# A nanobody against a ParE-like toxin domain

The surface this nanobody covers, on a bacterial ParE-like toxin domain-containing protein, is mostly helical, with a strand along one edge. Leucine and aromatic side chains form a hydrophobic patch there, bordered by lysines and an arginine.

Target: MKLVFTEKFKKDYKKLSPAIQRQTDKKLKFFAEKPFHTSFRIKKMQSKVGIYEASINMQYRFLFQIDGSTCILLRIGKHNILEK

Starting nanobody: DVQLVESGGGLVQAGGSLRVSCAASGRTFSINAMGWFRQAPGKEREFVAAIIWFIGVTYYADSVKGRFTISRDSAKNTVYLQMNSLKPEDTAVYYCAAESDDTDSDPHDERYYQYWGQGTQVTVSS

Folding the sequences together gives this model.
């Protein structure tokens, strides 16, 4: 799975603490290898067609969409910030 | 375990451009980030720019934002610093650095980096 990181995702990443950034790095490397692993707890977003949510840890999530064999990472943040 | 070699330094007139490169060798698969620092005579070494290797997030010192661009070529294990609109105060030895361990520091802090090159001189004349 090829990952593409949007500028908005990168801006979100910069707001994370160093510890969460390191967890994100490790999780996203794993996600690129095994995107459907159960630990990601992937869900479709109810409010946004074609957008999925996956877990970094208990509190932090990222949003993505799939375009062919490419996964486009859109946002990262706490669960309550990413909800509408 | 990681060796860093800078190149591309030199003498350039104010307002000019220069690109410096840093090639990594050895255990390069362990590199999580690379950065550039600089040290002018009689001053402490200061942060210039950094890039997070996997995701491509970049950081810049305020003094170089909009003029300098850090980039990477993953196939060559090489990081670049494109320096535009150069000023005499940019004159310094530019050091490449690499981070390969988990640390408590962030990319702006030189303690974040475990591997350092020997530096390349950049001189900007009036």

Numbering runs sequentially along each chain rather than following an antibody scheme. All structures and binding effects here are computed, not measured, and may be mistaken.

In the starting model, the binder's CDR2 lays Phe54, Ile55 and Val57 over the hydrophobic patch, while Thr58 and Tyr59 meet target Lys14. From CDR3, Asp102 and Thr103 reach target Arg22 and Lys26. Each step modifies the working design, the best one so far.

## Step 1: T103Y + P107S

The T103Y + P107S variant is expected to bind more weakly than the working design. In CDR3, Thr103 makes a backbone hydrogen bond to target Arg22, while Pro107 has no lasting contact. The variant cannot be placed reliably on the target; a bulky tyrosine or the loss of proline's rigidity might unsettle the loop.

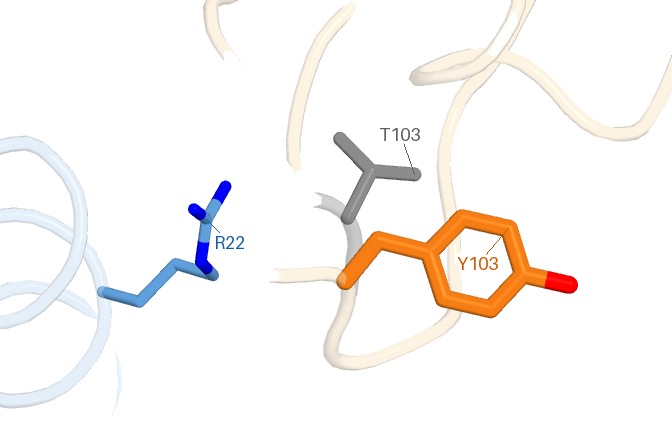
T103Y beside target Arg22, with the old side chain gray, the new one orange and target residues blue. Here and below, any dashes link polar atoms that lie close in one sampled model; only those that persist from model to model count as bonds in the text.

## Step 2: I55P + T58D

Relative to the working design, I55P + T58D is predicted to strongly disfavor complex formation. Binder Ile55 rests against target Phe5, Tyr13 and Leu28, and binder Thr58 makes a backbone hydrogen bond to target Lys14. No dependable pose emerges. Proline offers less hydrophobic reach and constrains the backbone, a plausible cause, though the aspartate may contribute.

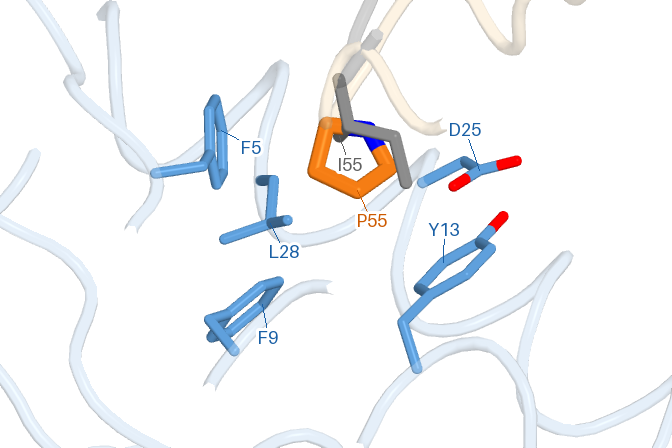
I55P with target Phe5, Phe9, Tyr13, Asp25 and Leu28.

## Step 3: I52P + D102S

I52P + D102S yields a much looser binder in the prediction. Binder Ile52 only grazes target Tyr13 and Asp25, whereas Asp102 lies against target Arg22 and forms a salt bridge with target Lys26. The variant's placement is uncertain. Serine gives up the charge pair, and proline could distort the start of CDR2.

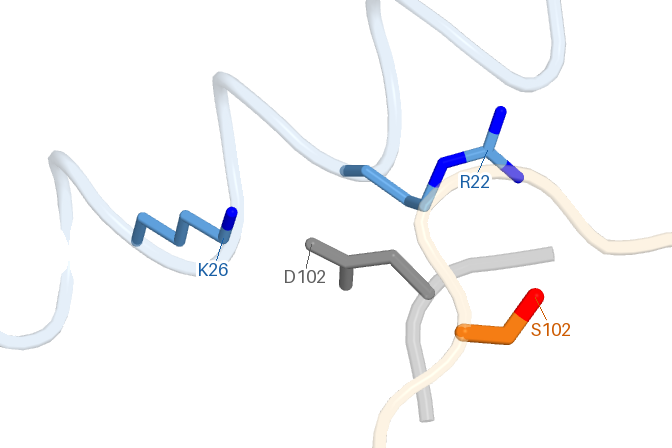
D102S laid onto the earlier design's pose, with target Arg22 and Lys26.

## Step 4: F54V + Y59H

The short version for F54V + Y59H: worse predicted binding. Binder Phe54 covers target Leu3, Leu28 and Lys29, and binder Tyr59 leans on target Lys14. Both replacements are smaller and may cover less nonpolar surface, but without a reliable pose that remains an inference.

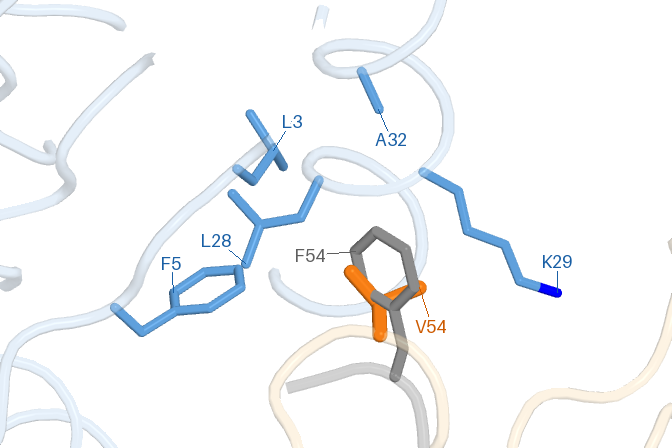
F54V with target Leu3, Phe5, Leu28, Lys29 and Ala32.

## Step 5: I52M + Y59Q

Introducing I52M + Y59Q lowers the computed affinity. Methionine makes the binder's lightly engaged position 52 more flexible, and glutamine removes the ring lying against target Lys14. The new contacts are unresolved, but both variants lacking Tyr59 have now fared worse.

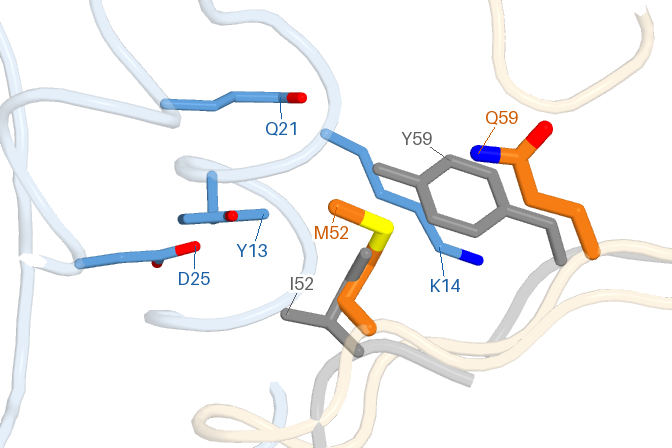
Y59Q and I52M with target Tyr13, Lys14, Gln21 and Asp25.

## Step 6: T58S + D104T

The T58S + D104T variant is expected to bind on par with the working design. Binder Ser58 keeps the backbone hydrogen bond to target Lys14, and Thr104 skims target Pro18 and Arg22 just as the aspartate does. A new salt bridge from binder Glu99 to target Arg22 brings no evident net benefit.

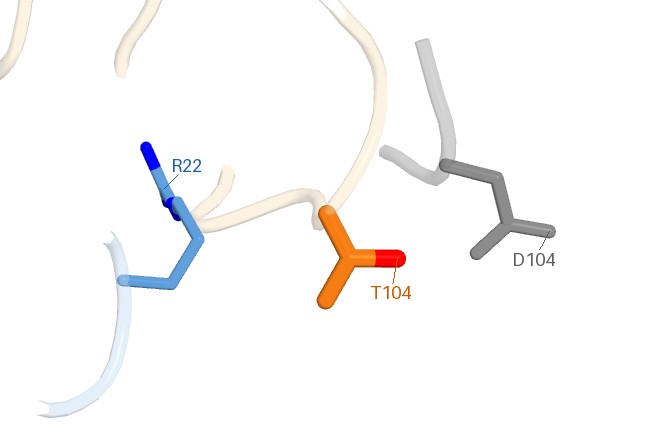
D104T beside target Arg22.

## Step 7: T58E + D102S

T58E + D102S seems, in the model, to leave complex formation about where it is. Binder Glu58 also keeps the backbone bond to target Lys14. Binder Ser102 loses the salt bridge to target Lys26 and only brushes Arg22. Unless the glutamate compensates, that bridge is dispensable, which casts suspicion on I52P in step 3.

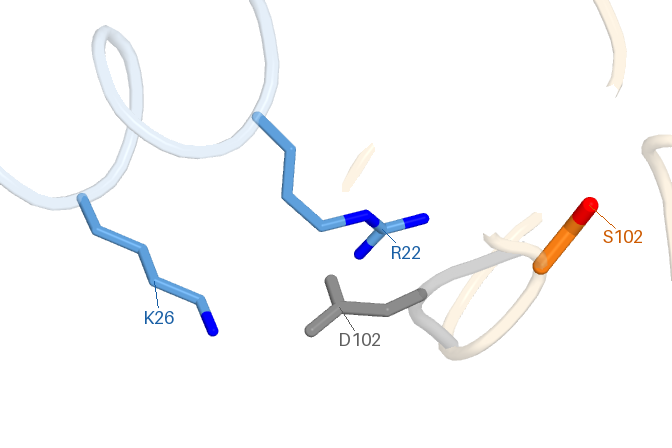
D102S with target Arg22 and Lys26.

## Step 8: Y59T + D102N

Y59T + D102N gives a far looser predicted binder, with no trustworthy pose. Threonine removes the ring against target Lys14, and asparagine neutralizes the partner of target Lys26. Since a neutral residue at binder position 102 is tolerated in step 7, losing Tyr59 looks the likelier cause.

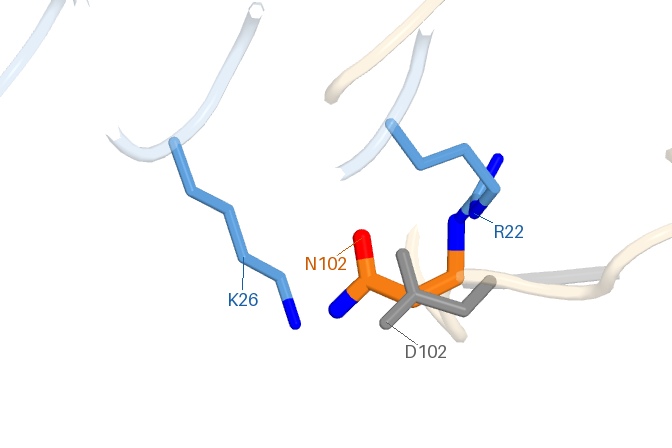
D102N with target Arg22 and Lys26.

## Step 9: I55L + D104N

For I55L + D104N, the forecast is worse binding, and the pose is unresolved. Binder Asp104 is peripheral and has already accepted threonine. Leucine is as hydrophobic as isoleucine but branches farther from the backbone, so I suspect it fits less well among target Phe5, Tyr13 and Leu28.

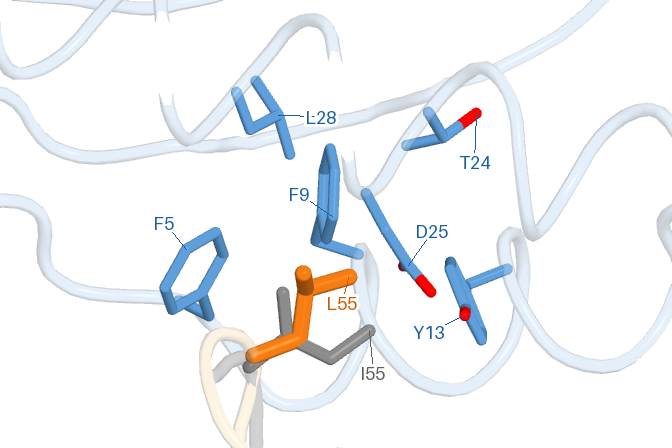
I55L with target Phe5, Phe9, Tyr13, Thr24, Asp25 and Leu28.

## Step 10: V57I + T58V

Introducing V57I + T58V decreases the modelled affinity. Binder Val57 nestles among target Lys10, Tyr13 and Lys14, where an extra carbon could crowd it. Next door, valine removes the hydroxyl of Thr58. With no convincing placement for the variant, either explanation stays open.

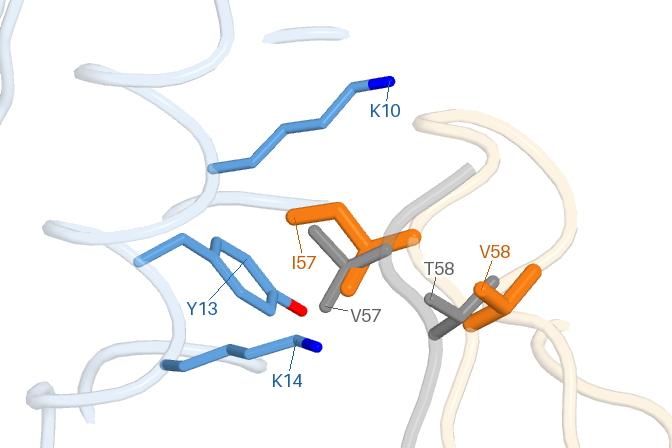
V57I and T58V with target Lys10, Tyr13 and Lys14.

## Step 11: S100A + D102K

The S100A + D102K variant is expected to bind more strongly, and becomes the working design. Binder position 100 has no stable target contact as either residue. Binder Lys102 lies against target Arg22 and Lys26, trading the salt bridge for like charges at close range, while binder Ile52 settles onto target Tyr13. The charges do not explain the gain; better packing or a change in CDR3 shape might.

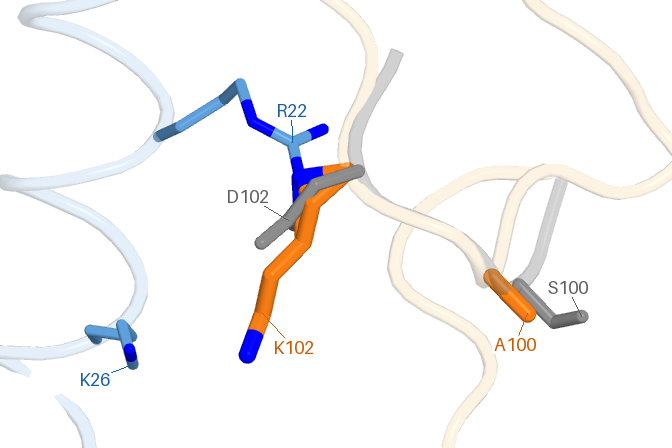
D102K and S100A with target Arg22 and Lys26.

## Step 12: F54L + K102D

Relative to the working design, F54L + K102D is predicted to favor complex formation, and is carried forward. Binder Leu54 gives up target Leu3 but retains Phe5, Leu28 and Lys29, so this patch apparently does not require a ring. The restored Asp102 rests against target Lys26, removing the like-charge pairing.

Elsewhere, binder Phe29 gains a backbone hydrogen bond to target Lys29 and binder Tyr112 contacts target Arg22, while Thr103 loses its bond to that arginine. The design now differs from the start only by S100A + F54L, so those two together account for the predicted gain so far.

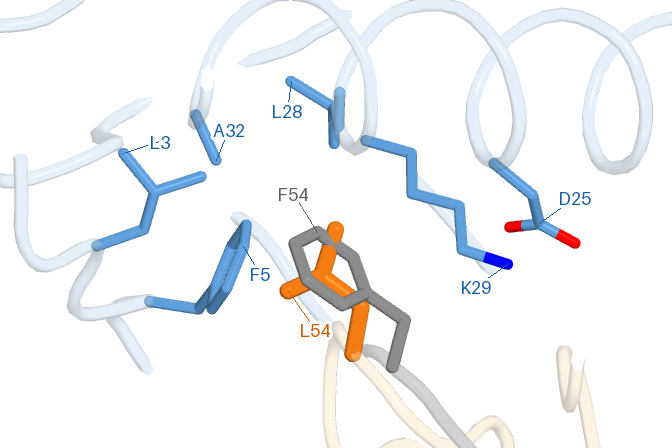
F54L with target Leu3, Phe5, Asp25, Leu28, Lys29 and Ala32.

## Step 13: E99N + Q114N

E99N + Q114N yields a tighter predicted binder and becomes the working design. Neither CDR3 position holds a target contact, before or after. Yet binder Ile31 gains a backbone hydrogen bond to target Lys29, Thr103 recovers its bond to target Arg22, and Asp102 shifts from packing against target Lys26 to a salt bridge with it. The effect is presumably indirect, through how the loops sit.

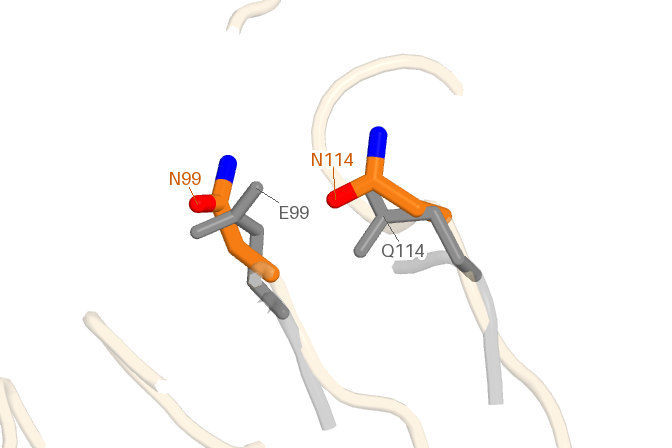
E99N and Q114N, with no target residue close enough to be drawn.

## Step 14: D104W + Y112N

In short, D104W + Y112N means much worse predicted binding. Binder Trp104 gains a backbone hydrogen bond to target Arg22, but neighboring Thr103 and Ser105 lose theirs. Asn112 gives up the tyrosine's slight contact with target Arg22 and Asp25, and binder Phe29 loses its bond to target Lys29. Adding one large ring and removing another may reshape CDR3 enough to shift the whole binder.

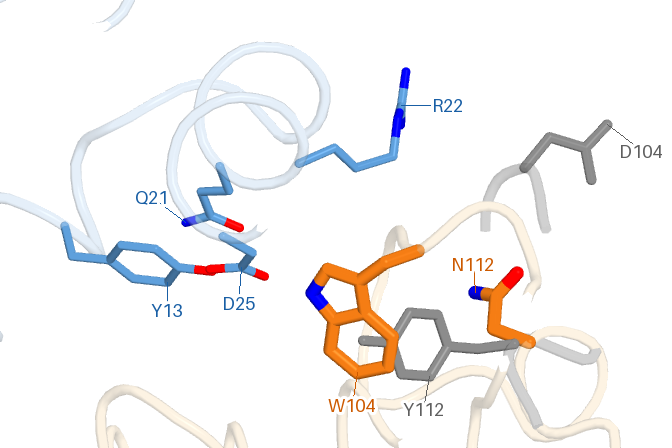
D104W and Y112N, with the old binder laid onto the new pose, beside target Tyr13, Gln21, Arg22 and Asp25.

## Step 15: Y59K + D106E

Introducing Y59K + D106E sharply decreases the computed affinity. Binder Glu106 preserves the contact with target Pro18. Binder Lys59, however, leaves target Lys14, and Thr58 loses its backbone bond there too. A positive charge in place of a ring probably makes a poor neighbor for that lysine.

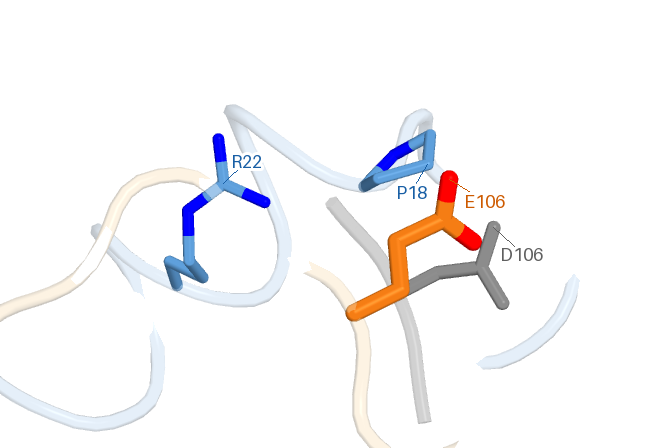
D106E with target Pro18 and Arg22.

## Step 16: F29Q + S105D

The F29Q + S105D variant is expected to bind more weakly than the working design. Binder Gln29 and Asp105 keep their backbone bonds to target Lys29 and Arg22, respectively, but the phenylalanine's packing against target Glu33 disappears.

Binder Ile31 and Thr103 also lose their backbone bonds, and Asp106 leaves target Pro18. New contacts from binder Tyr59, Asp102 and Pro107 to target Gln21, Lys26 and Arg22, respectively, apparently fail to compensate.

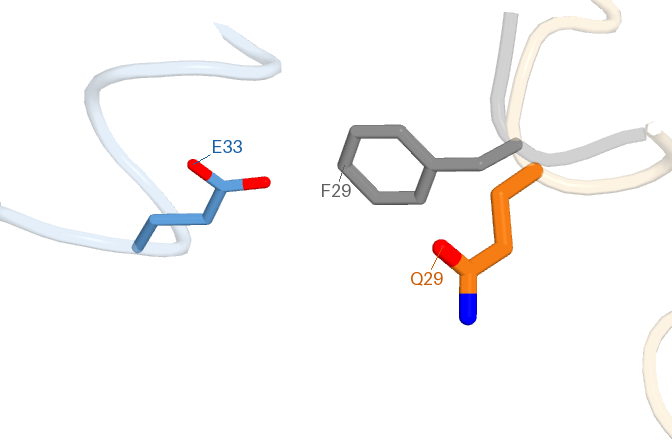
F29Q beside target Glu33.

## Step 17: F29R + Y59S

Relative to the working design, F29R + Y59S strongly disfavors the modelled complex. Binder Arg29 keeps the backbone bond to target Lys29 but loses the packing on target Glu33, and forms no salt bridge in return. Binder Ser59 no longer reaches target Lys14, and Thr58's bond goes too. As in step 15, this suggests the tyrosine helps hold that end of CDR2 in place.

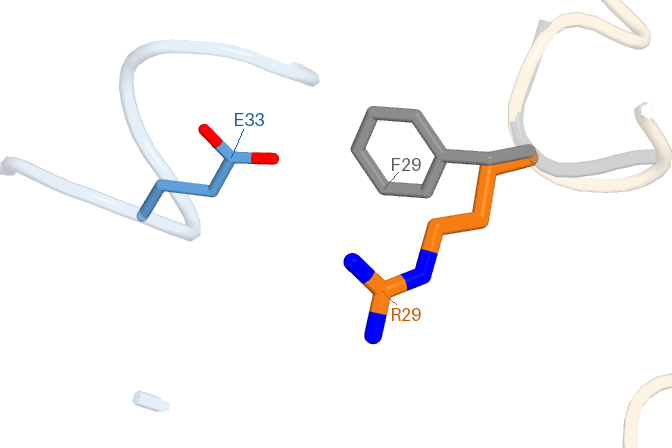
F29R beside target Glu33.

## Step 18: N32I + I52K

N32I + I52K yields a binder predicted to be about equivalent to the working design, which is retained. Binder Lys52 replaces packing on target Tyr13 with a hydrogen bond to it and a salt bridge to target Asp25. Binder Ile32 also lies against Asp25, abandoning the asparagine's hydrogen bond to target Lys29.

That lysine also loses its contacts with binder Ser30, Ile31 and Leu54, while binder Tyr59 bonds to target Gln21 and Asp102 packs against target Lys26. Gains and losses seem to cancel.

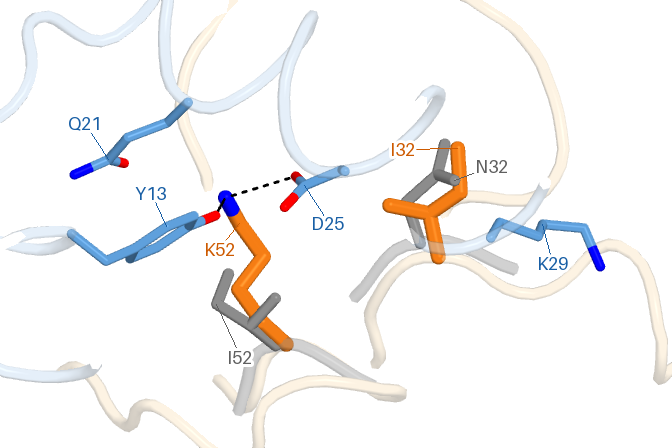
I52K and N32I with target Tyr13, Gln21, Asp25 and Lys29.

## The resulting design

The best design comes from step 13 and carries F54L + E99N + S100A + Q114N. Its predicted binding is far better than the start's, with moderate confidence in the interface. Of these substitutions, only F54L directly contacts the target.

Final nanobody: DVQLVESGGGLVQAGGSLRVSCAASGRTFSINAMGWFRQAPGKEREFVAAIIWLIGVTYYADSVKGRFTISRDSAKNTVYLQMNSLKPEDTAVYYCAANADDTDSDPHDERYYNYWGQGTQVTVSS

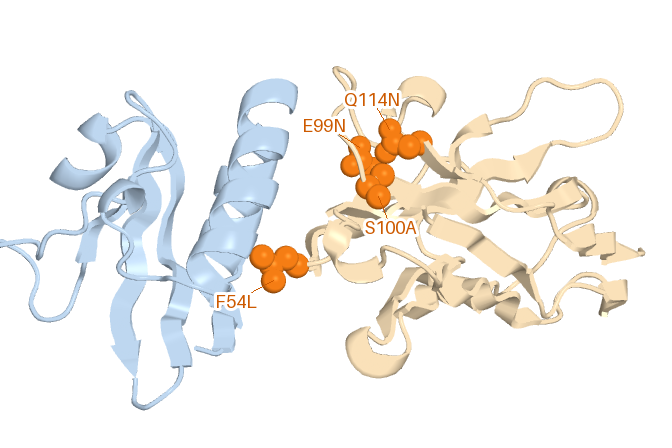
The whole final complex, with the target pale blue, the binder pale orange and side chains that differ from the start as orange spheres.

## What this target wants

The predictions favor a hydrophobic CDR2, with Leu54, Ile55 and Val57 covering target Phe5, Phe9, Tyr13, Leu28 and nearby lysines. Binder Tyr59 against target Lys14 is the most consistent preference: every variant replacing it fares worse, although each carries a second substitution.

Around that core, the models favor CDR1 residues 29 to 32 hydrogen bonding to target Lys29, mostly through backbone, with Phe29 against target Glu33. In CDR3, they favor Thr103 and Ser105 making backbone bonds to target Arg22, and Asp106 against target Pro18. Binder Asp102 suits target Lys26, but its charge appears optional, and position 58 accepts serine or glutamate. Ala100, Asn99 and Asn114 may help indirectly.

With the caveat that substitutions come in pairs, the predictions argue against proline at binder positions 52 and 55, reshaped side chains at 55 and 57, valine at 54, polar replacements for Phe29, and large rings at 103 or 104. A new salt bridge alone is no assurance of better predicted binding.